Mutating a minibinder against a bacterial DsrE family protein

The starting design is a 70-residue minibinder of three helices, aimed at a bacterial DsrE family protein.

Target sequence: MKKLLLILLLISGVAFAGKEPKGGYAIVLQACNETNEGMARAVHALLYATELAEKGYAVVLIFDGAGTGWANELRKPENPLHKHYIKIKELGMVEEICDYCADSFDVKDNLPEQQKKLLVGDYEGHPSLVKWIEKGYQIIVL

Starting design: QFELSEDEVRARMTEAGRVVFREAIKTKNDKLEDIAEDMFLFVHYNNGLTAEEVQKDLDYFMDQVEKVLQ

Modelled complex:
Amino acid sequence: MKKLLLILLLISGVAFAGKEPKGGYAIVLQACNETNEGMARAVHALLYATELAEKGYAVVLIFDGAGTGWANELRKPENPLHKHYIKIKELGMVEEICDYCADSFDVKDNLPEQQKKLLVGDYEGHPSLVKWIEKGYQIIVL
Amino acid sequence: QFELSEDEVRARMTEAGRVVFREAIKTKNDKLEDIAEDMFLFVHYNNGLTAEEVQKDLDYFMDQVEKVLQ
């Protein structure tokens, strides 16, 4: 199994050689996880991320403001959006969790240690937007 | 040999990360999942590296995967 995984990886890399990403999108999810509207916005964030990733775009999902409440909830198997979230993670999506907002909304203490590496506060305690713009990413706010 | 562009080696990093992530989910292996996430983060955050430098980091991640699968 271990050698097979390594062999499959090497073969996949050779067959995949030469593909370049088309660009990037930063999807900022600000809607809370406790309302029907917030649920609908989170669904669209995941749908946009999926379509973009399937077309070869890089995607970062940024949990900001009340949207920080989604960060751990999407990783729970019982969450109705969990399968959508896993699909997008399999496509290589990365995440940022606003450090300041996670603290302000009492989310940070509930984050598993493994998620704490995703806390970002590189602009006044918040995720820098300009760093993504300077990488050529387009911004979607929900 | 070293004719791959930085972007082509980054694409290999992403594909390798996807394979590791799928295995992590199948086996419920949190260490593999963390490695896969770090591979994806590498692609999004690190710019300005040569193709050789990106390849060295890919080799490092694969060594970490092998250690977890021992």
């Amino acid at each position: 199994m271990k050698k097979l995984l390594l062999i499959l990886l090497l073969i996949s890399g050779v067959a995949f050689a030469g593909k370049e990403p088309k660009g990037g999108y930063a999807i900022v999810l600000q809607a809370c996880n406790e309302t029907n509207e917030g649920m609908a916005r989170a669904v669209h964030a995941l749908l946009y991320a999926t379509e973009l990733a399937e077309k070869g775009y890089a995607v970062v999902l940024i949990f900001d403001g009340a949207g920080t409440g989604w960060a751990n909830e999407l990783r729970k198997p019982e969450n109705p959006l969990h399968k959508h979230y896993i699909k997008i993670k399999e496509l290589g999506m990365v995440e940022e969790i606003c450090d300041y907002c996670a603290d302000s909304f009492d989310v940070k203490d509930n984050l598993p240690e493994q998620q704490k590496k995703l806390l970002v506060g590189d602009y006044e305690g918040h995720p820098s937007l300009v760093k993504w713009i300077e990488k050529g990413y387009q911004i979607i706010v929900l | 040999q070293f004719e791959l562009s930085e972007d082509e080696v980054r694409a290999r990093m992403t594909e390798a990360g996807r394979v590791v992530f799928r295995e992590a989910i199948k086996t419920k292996n949190d260490k593999l999942e963390d490695i896969a996430e770090d591979m994806f983060l590498f692609v999004h955050y690190n710019n300005g590296l040569t193709a050789e430098e990106v390849q060295k980091d890919l080799d490092y991640f694969m060594d970490q995967v092998e250690k977890v699968l021992q």

The binder's first two helices make the main contacts. On helix 1, D7 lies near the like-charged target E20, A11 touches target F16, and R18 hydrogen-bonds to the backbone of target L91. Binder F21, R22 and I25 cover the target helix bearing I86, K89 and E90. On helix 2, D34, E37 and D38 form salt bridges with target K117, while F40, L41, H44 and Y45 lie across target G92, V94, L118 and W132.

All structures and outcomes here are computed, with each verdict resting on a predicted interface and not on an experiment. Each trial mutates the reference, meaning the best design so far, and mutations always refer to binder residues.

1. What does E37R+N47S+M62N+Q70N do to the starting design? Predicted binding is reduced. Binder E37 forms salt bridges with target R75, K89 and K117, whereas arginine keeps only a contact with target L118. The binder shifts, and its D38 also loses target K117. The other mutated positions touch the target lightly or not at all. Placing a positive charge among basic residues is the likeliest cause, although the trial does not isolate it.

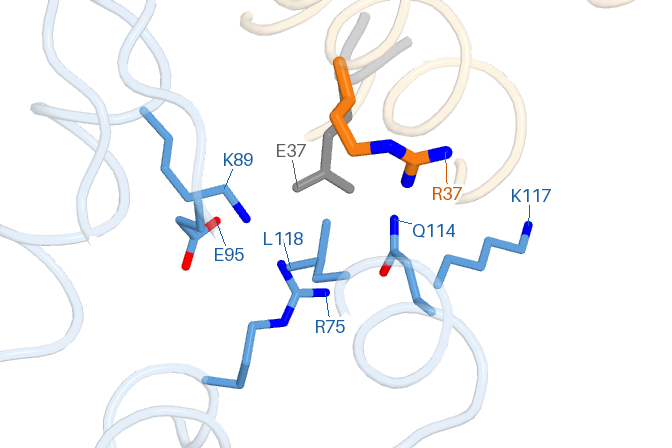
E37R near target R75, K89 and K117, with the old side chain in gray, the new one in orange and target residues in blue. Each close-up shows one of several predicted models, with close polar atoms joined by dashes; the description keeps to bonds found in a majority of the models.

2. How does A11Y, on helix 1, fare? It scores below the reference. Tyrosine rests against target F16 just as alanine does, and farther away binder E37 loses its salt bridge to target K117. The large ring finds no new partner and may disturb how the binder sits.

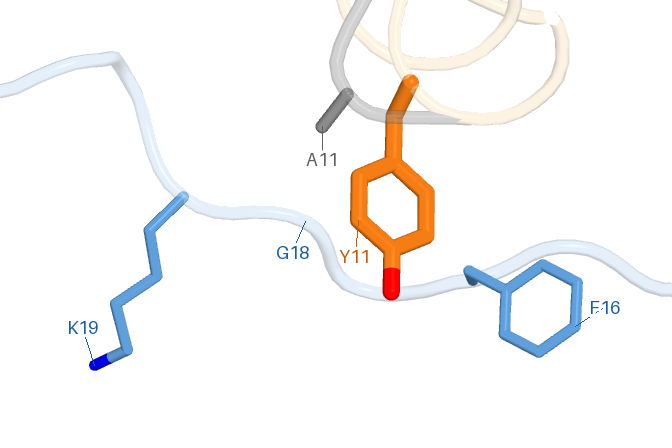
A11Y beside target F16, G18 and K19.

3. What follows from R22D? The mutation is predicted to diminish binding sharply. Binder R22 lies against target E90, and with aspartate there the model cannot place the binder reliably, so no new contacts can be described. Repulsion between two neighboring acids is a reasonable inference.

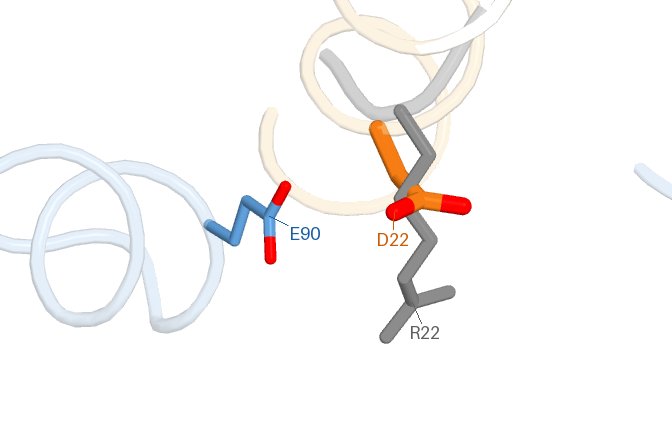
R22D and target E90.

4. What is the effect of F40Q, on helix 2? It is predicted to be deleterious. The phenylalanine ring covers target G92, whose lack of a side chain lets a flat group approach the backbone. Glutamine only grazes this area. Binder L41 also loses target V94, and E37 loses its salt bridge to target K117, suggesting that the ring helps seat the whole helix.

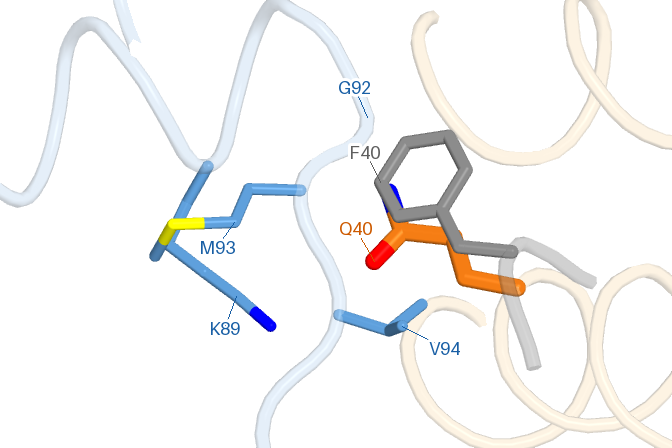
F40Q with target K89, G92, M93 and V94.

5. How does D7T+E8D+F21V+H44R compare with the reference? It scores below it. T7 replaces a like-charge pairing with a hydrogen bond to target E20, and position 8 remains marginal. But F21 spans target I86, K89 and E90, while the smaller valine reaches only E90. R44 keeps target V94 and gives up the histidine's contact with target W132. The lost aromatic coverage at 21 is a plausible cause, though the mutations cannot be separated.

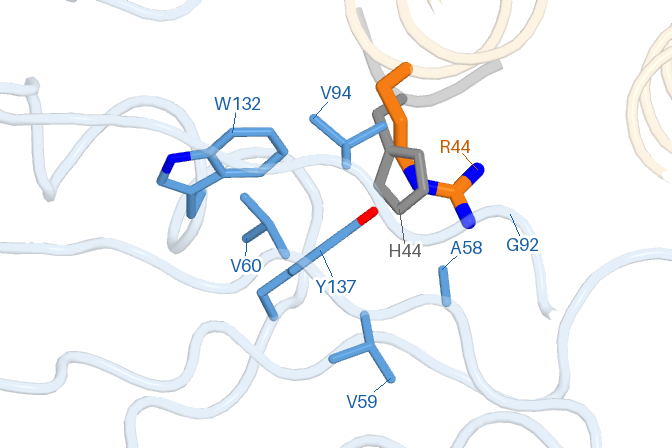
H44R among target residues including A58, V94 and W132.

6. What about D7A+I25Y+H44R+N47D? This set is predicted to boost binding and becomes the reference. A7 still touches target E20, now without an opposing acid. Y25 keeps the isoleucine's contact with target I86 and adds a hydrogen bond to target H82. R44 lies on target A58 and V94, and in the loop after helix 2, D47 turns a faint contact with target K135 into a salt bridge. The gain comes even though binder E37 loses its bridge to target K117. No single mutation can take the credit, least of all H44R, which also appears in trial 5.

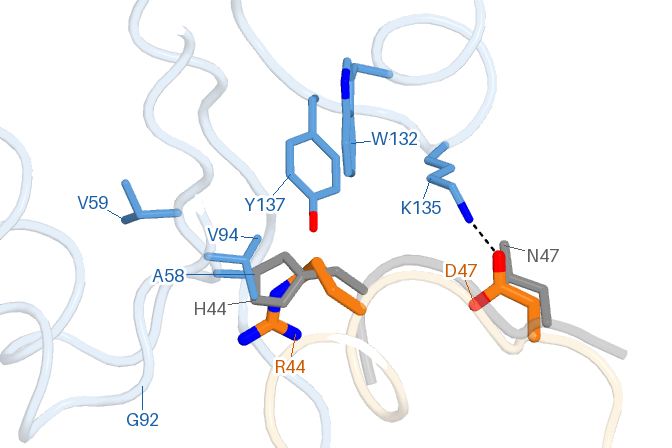
H44R+N47D with target residues including A58, V94, W132 and K135.

7. What happens with D30Q, near the start of helix 2? Predicted binding is improved, and the mutation is carried forward. Both side chains only brush target Q114, while salt bridges from binder E33 to target R75 and from binder D34 to target K117 disappear. These contacts do not explain the gain.

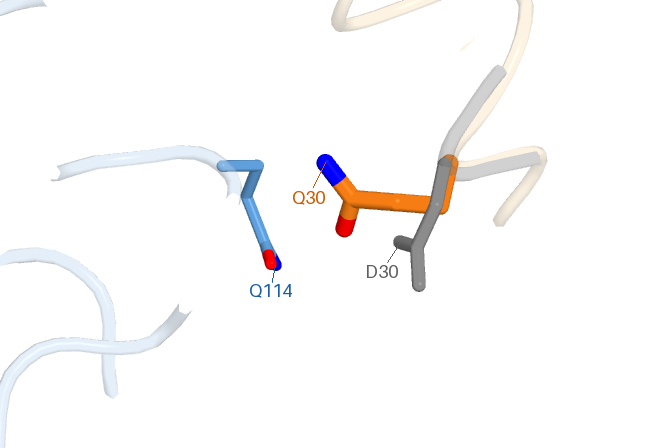
D30Q next to target Q114.

8. Does V20I make a difference? It is predicted to be neutral, so valine stays. Valine grazes target I7, and the slightly larger isoleucine settles against target L8, while binder R12 loses a hydrogen bond to the backbone of target I11. Either branched side chain seems to suit this nonpolar target helix.

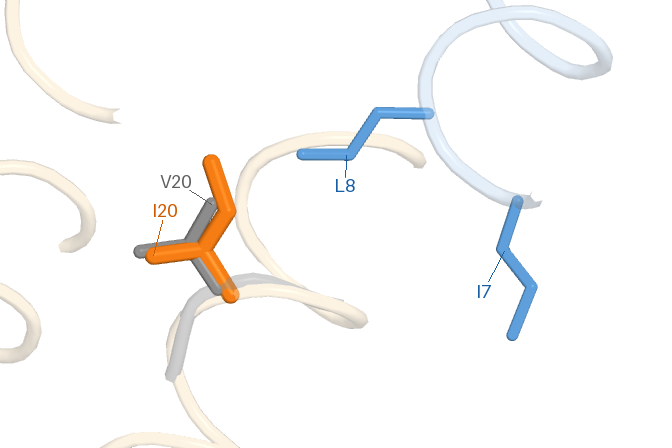
V20I alongside target I7 and L8.

9. What comes of K28D, in the loop between helices 1 and 2? Predicted binding is unchanged, and the reference stands. Neither residue makes a lasting contact with the target, which probably explains why reversing the charge matters so little here.

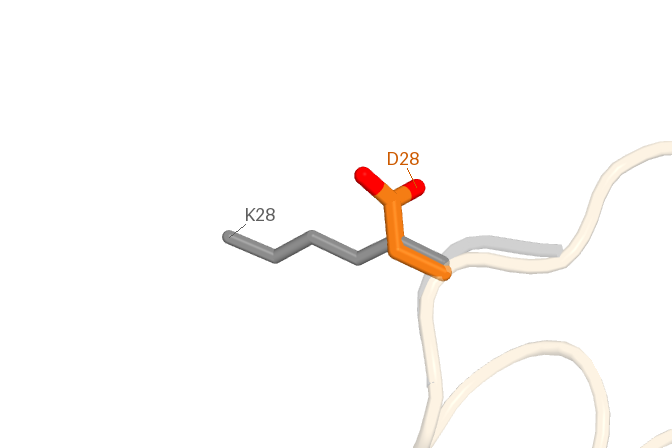
K28D, with no target residue close enough to draw.

10. How does E6P turn out? It scores above the reference and takes its place. Neither glutamate nor proline engages the target. Elsewhere, binder R12 loses its hydrogen bond to target I11, and L41 its contact with target K117, so the contacts offer no explanation. Proline often suits the first turn of a helix and might steady helix 1, but that is conjecture.

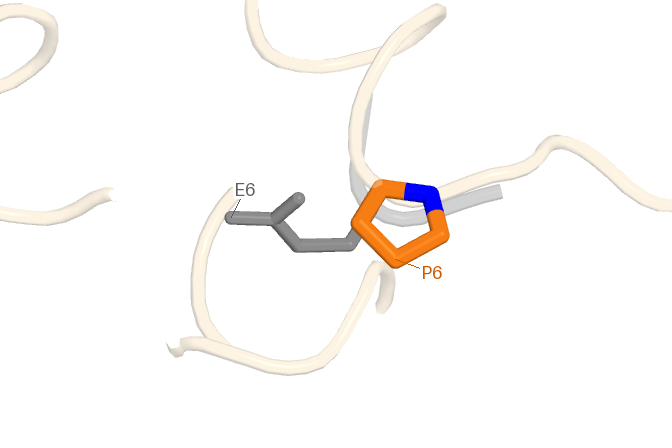
E6P, with no target residue near enough to show.

11. What is the result of R12T+E15D+Y45L+E66I? Predicted binding is greatly reduced. Binder R12 hydrogen-bonds to the backbone of target S12 and lies on target F16, while E15 rests against target I11 and F16. Their shorter replacements reach only target G18. L45 loses both the tyrosine's hydrogen bond to target E96 and its contact with target W132. I66 picks up target I7, but the binder shifts and its E37 leaves target K117. Weakening both main helices at once probably accounts for the drop, with each mutation's share unknown.

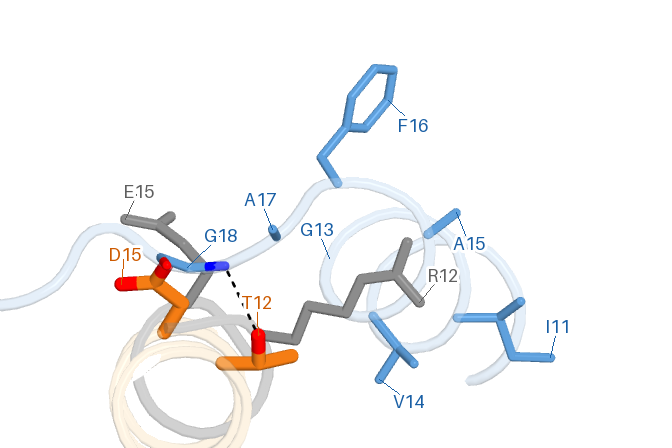
R12T+E15D along the target segment from I11 to G18, including F16.

12. And R22K? It is predicted to be neutral and is not kept. Lysine still lies against target E90, though without the salt bridge that arginine makes in this reference. Taken with R22D, this suggests that a long, positive side chain suits the site and that the bridge itself is dispensable.

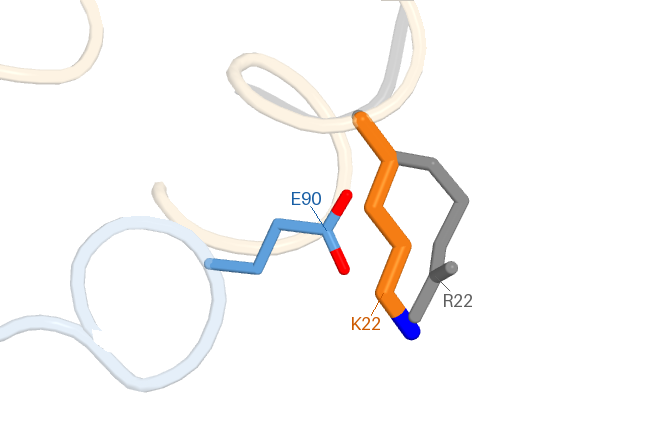
R22K beside target E90.

13. What does M13T, on helix 1, change? The design scores level with the reference, which keeps methionine. Neither side chain has a steady hold on the target, so the interface appears indifferent to the swap.

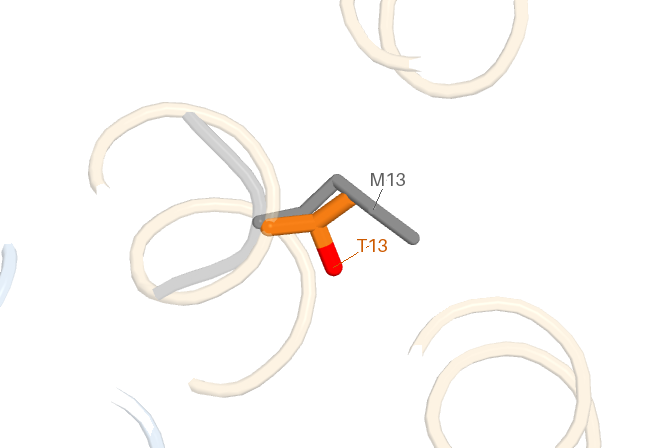
M13T, with no target residue within drawing range.

14. Where does A11Q+A16K+D34T+E66A leave the design? The combination is predicted to diminish binding. Q11 touches target F16 in place of the alanine's G18 and K19. K16 gains hydrogen bonds to the backbone of target L9 and S12, position 34 stays peripheral, and A66 loses a faint contact with target L5. Meanwhile binder E37 comes away from target K117 and L118. The loss of K117 echoes A11Y and hints that position 11 is best kept small, although the other mutations may contribute.

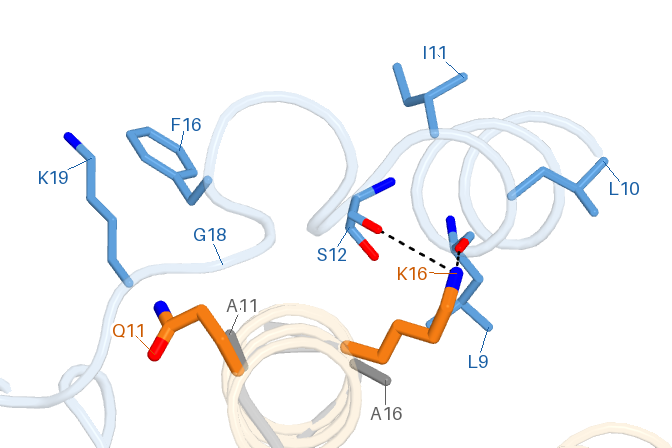
A11Q+A16K near target L9, S12, F16, G18 and K19.

15. How does D63A, on helix 3, perform? Predicted binding is essentially unchanged, and aspartate is retained. The position has no regular target partner with either residue, so its charge seems to count for little.

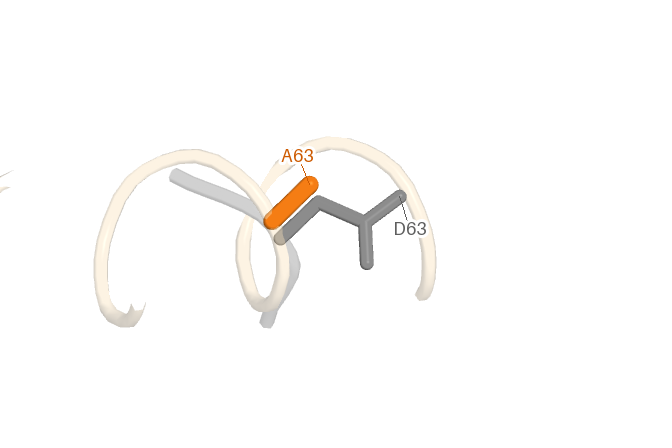
D63A, with no target residue close enough to include.

16. What does Q55M, also on helix 3, bring? It is predicted to be neutral, and the reference remains. Methionine is more hydrophobic than glutamine, but neither makes steady contact with the target.

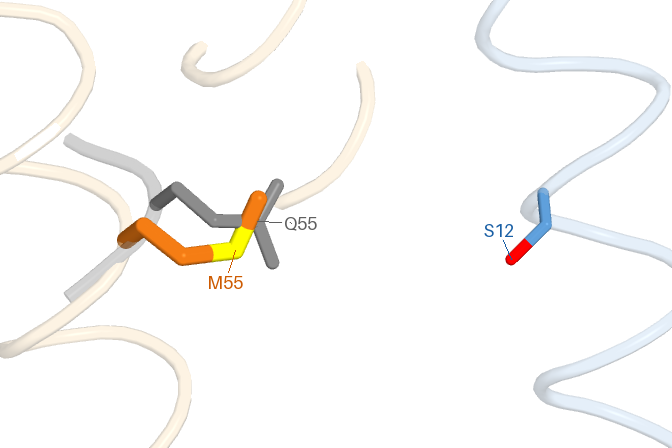
Q55M with target S12.

The best design overall is the one from trial 10, which carries E6P+D7A+I25Y+H44R+N47D+D30Q. Its predicted binding is far better than that of the starting design, and its interface is modelled with confidence.

Final design: QFELSPAEVRARMTEAGRVVFREAYKTKNQKLEDIAEDMFLFVRYNDGLTAEEVQKDLDYFMDQVEKVLQ

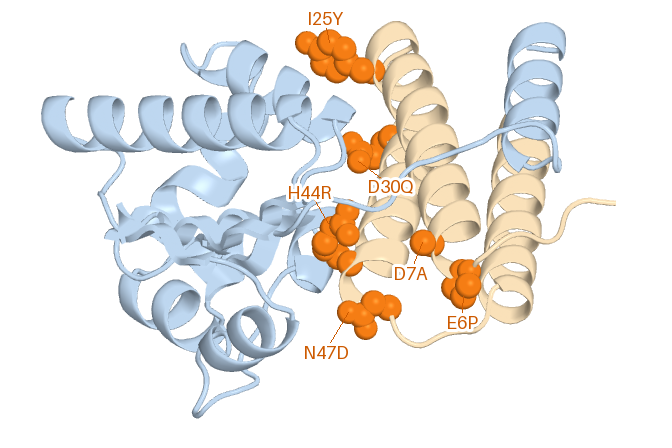
The final complex, with the target in pale blue, the binder in pale orange and side chains that differ from the start as orange spheres.

What, then, does this target want from a binder? On helix 1, the predictions favor a small residue at 11, an aromatic F21 across target I86, K89 and E90, and arginine or lysine at 22 beside target E90. Long side chains at 12 and 15 cover target F16, and valine or isoleucine at 20 meets target L8. On helix 2, they favor acidic E37 and D38 facing the basic patch around target K117, F40 over target G92, L41 on target V94 and L118, and Y45 reaching target E96 and W132.

A7, Y25, R44 and D47 are favored as a group, and Q30 and P6 each help for reasons the contacts leave open. The evidence for positions 12, 15, 21, 37 and 45 comes only from combined mutations, and 38 and 41 are never varied. The predictions argue against an acid at 22, bulk at 11 and a polar glutamine at 40, and more tentatively against a base at 37 or shorter side chains at 12, 15, 21 and 45.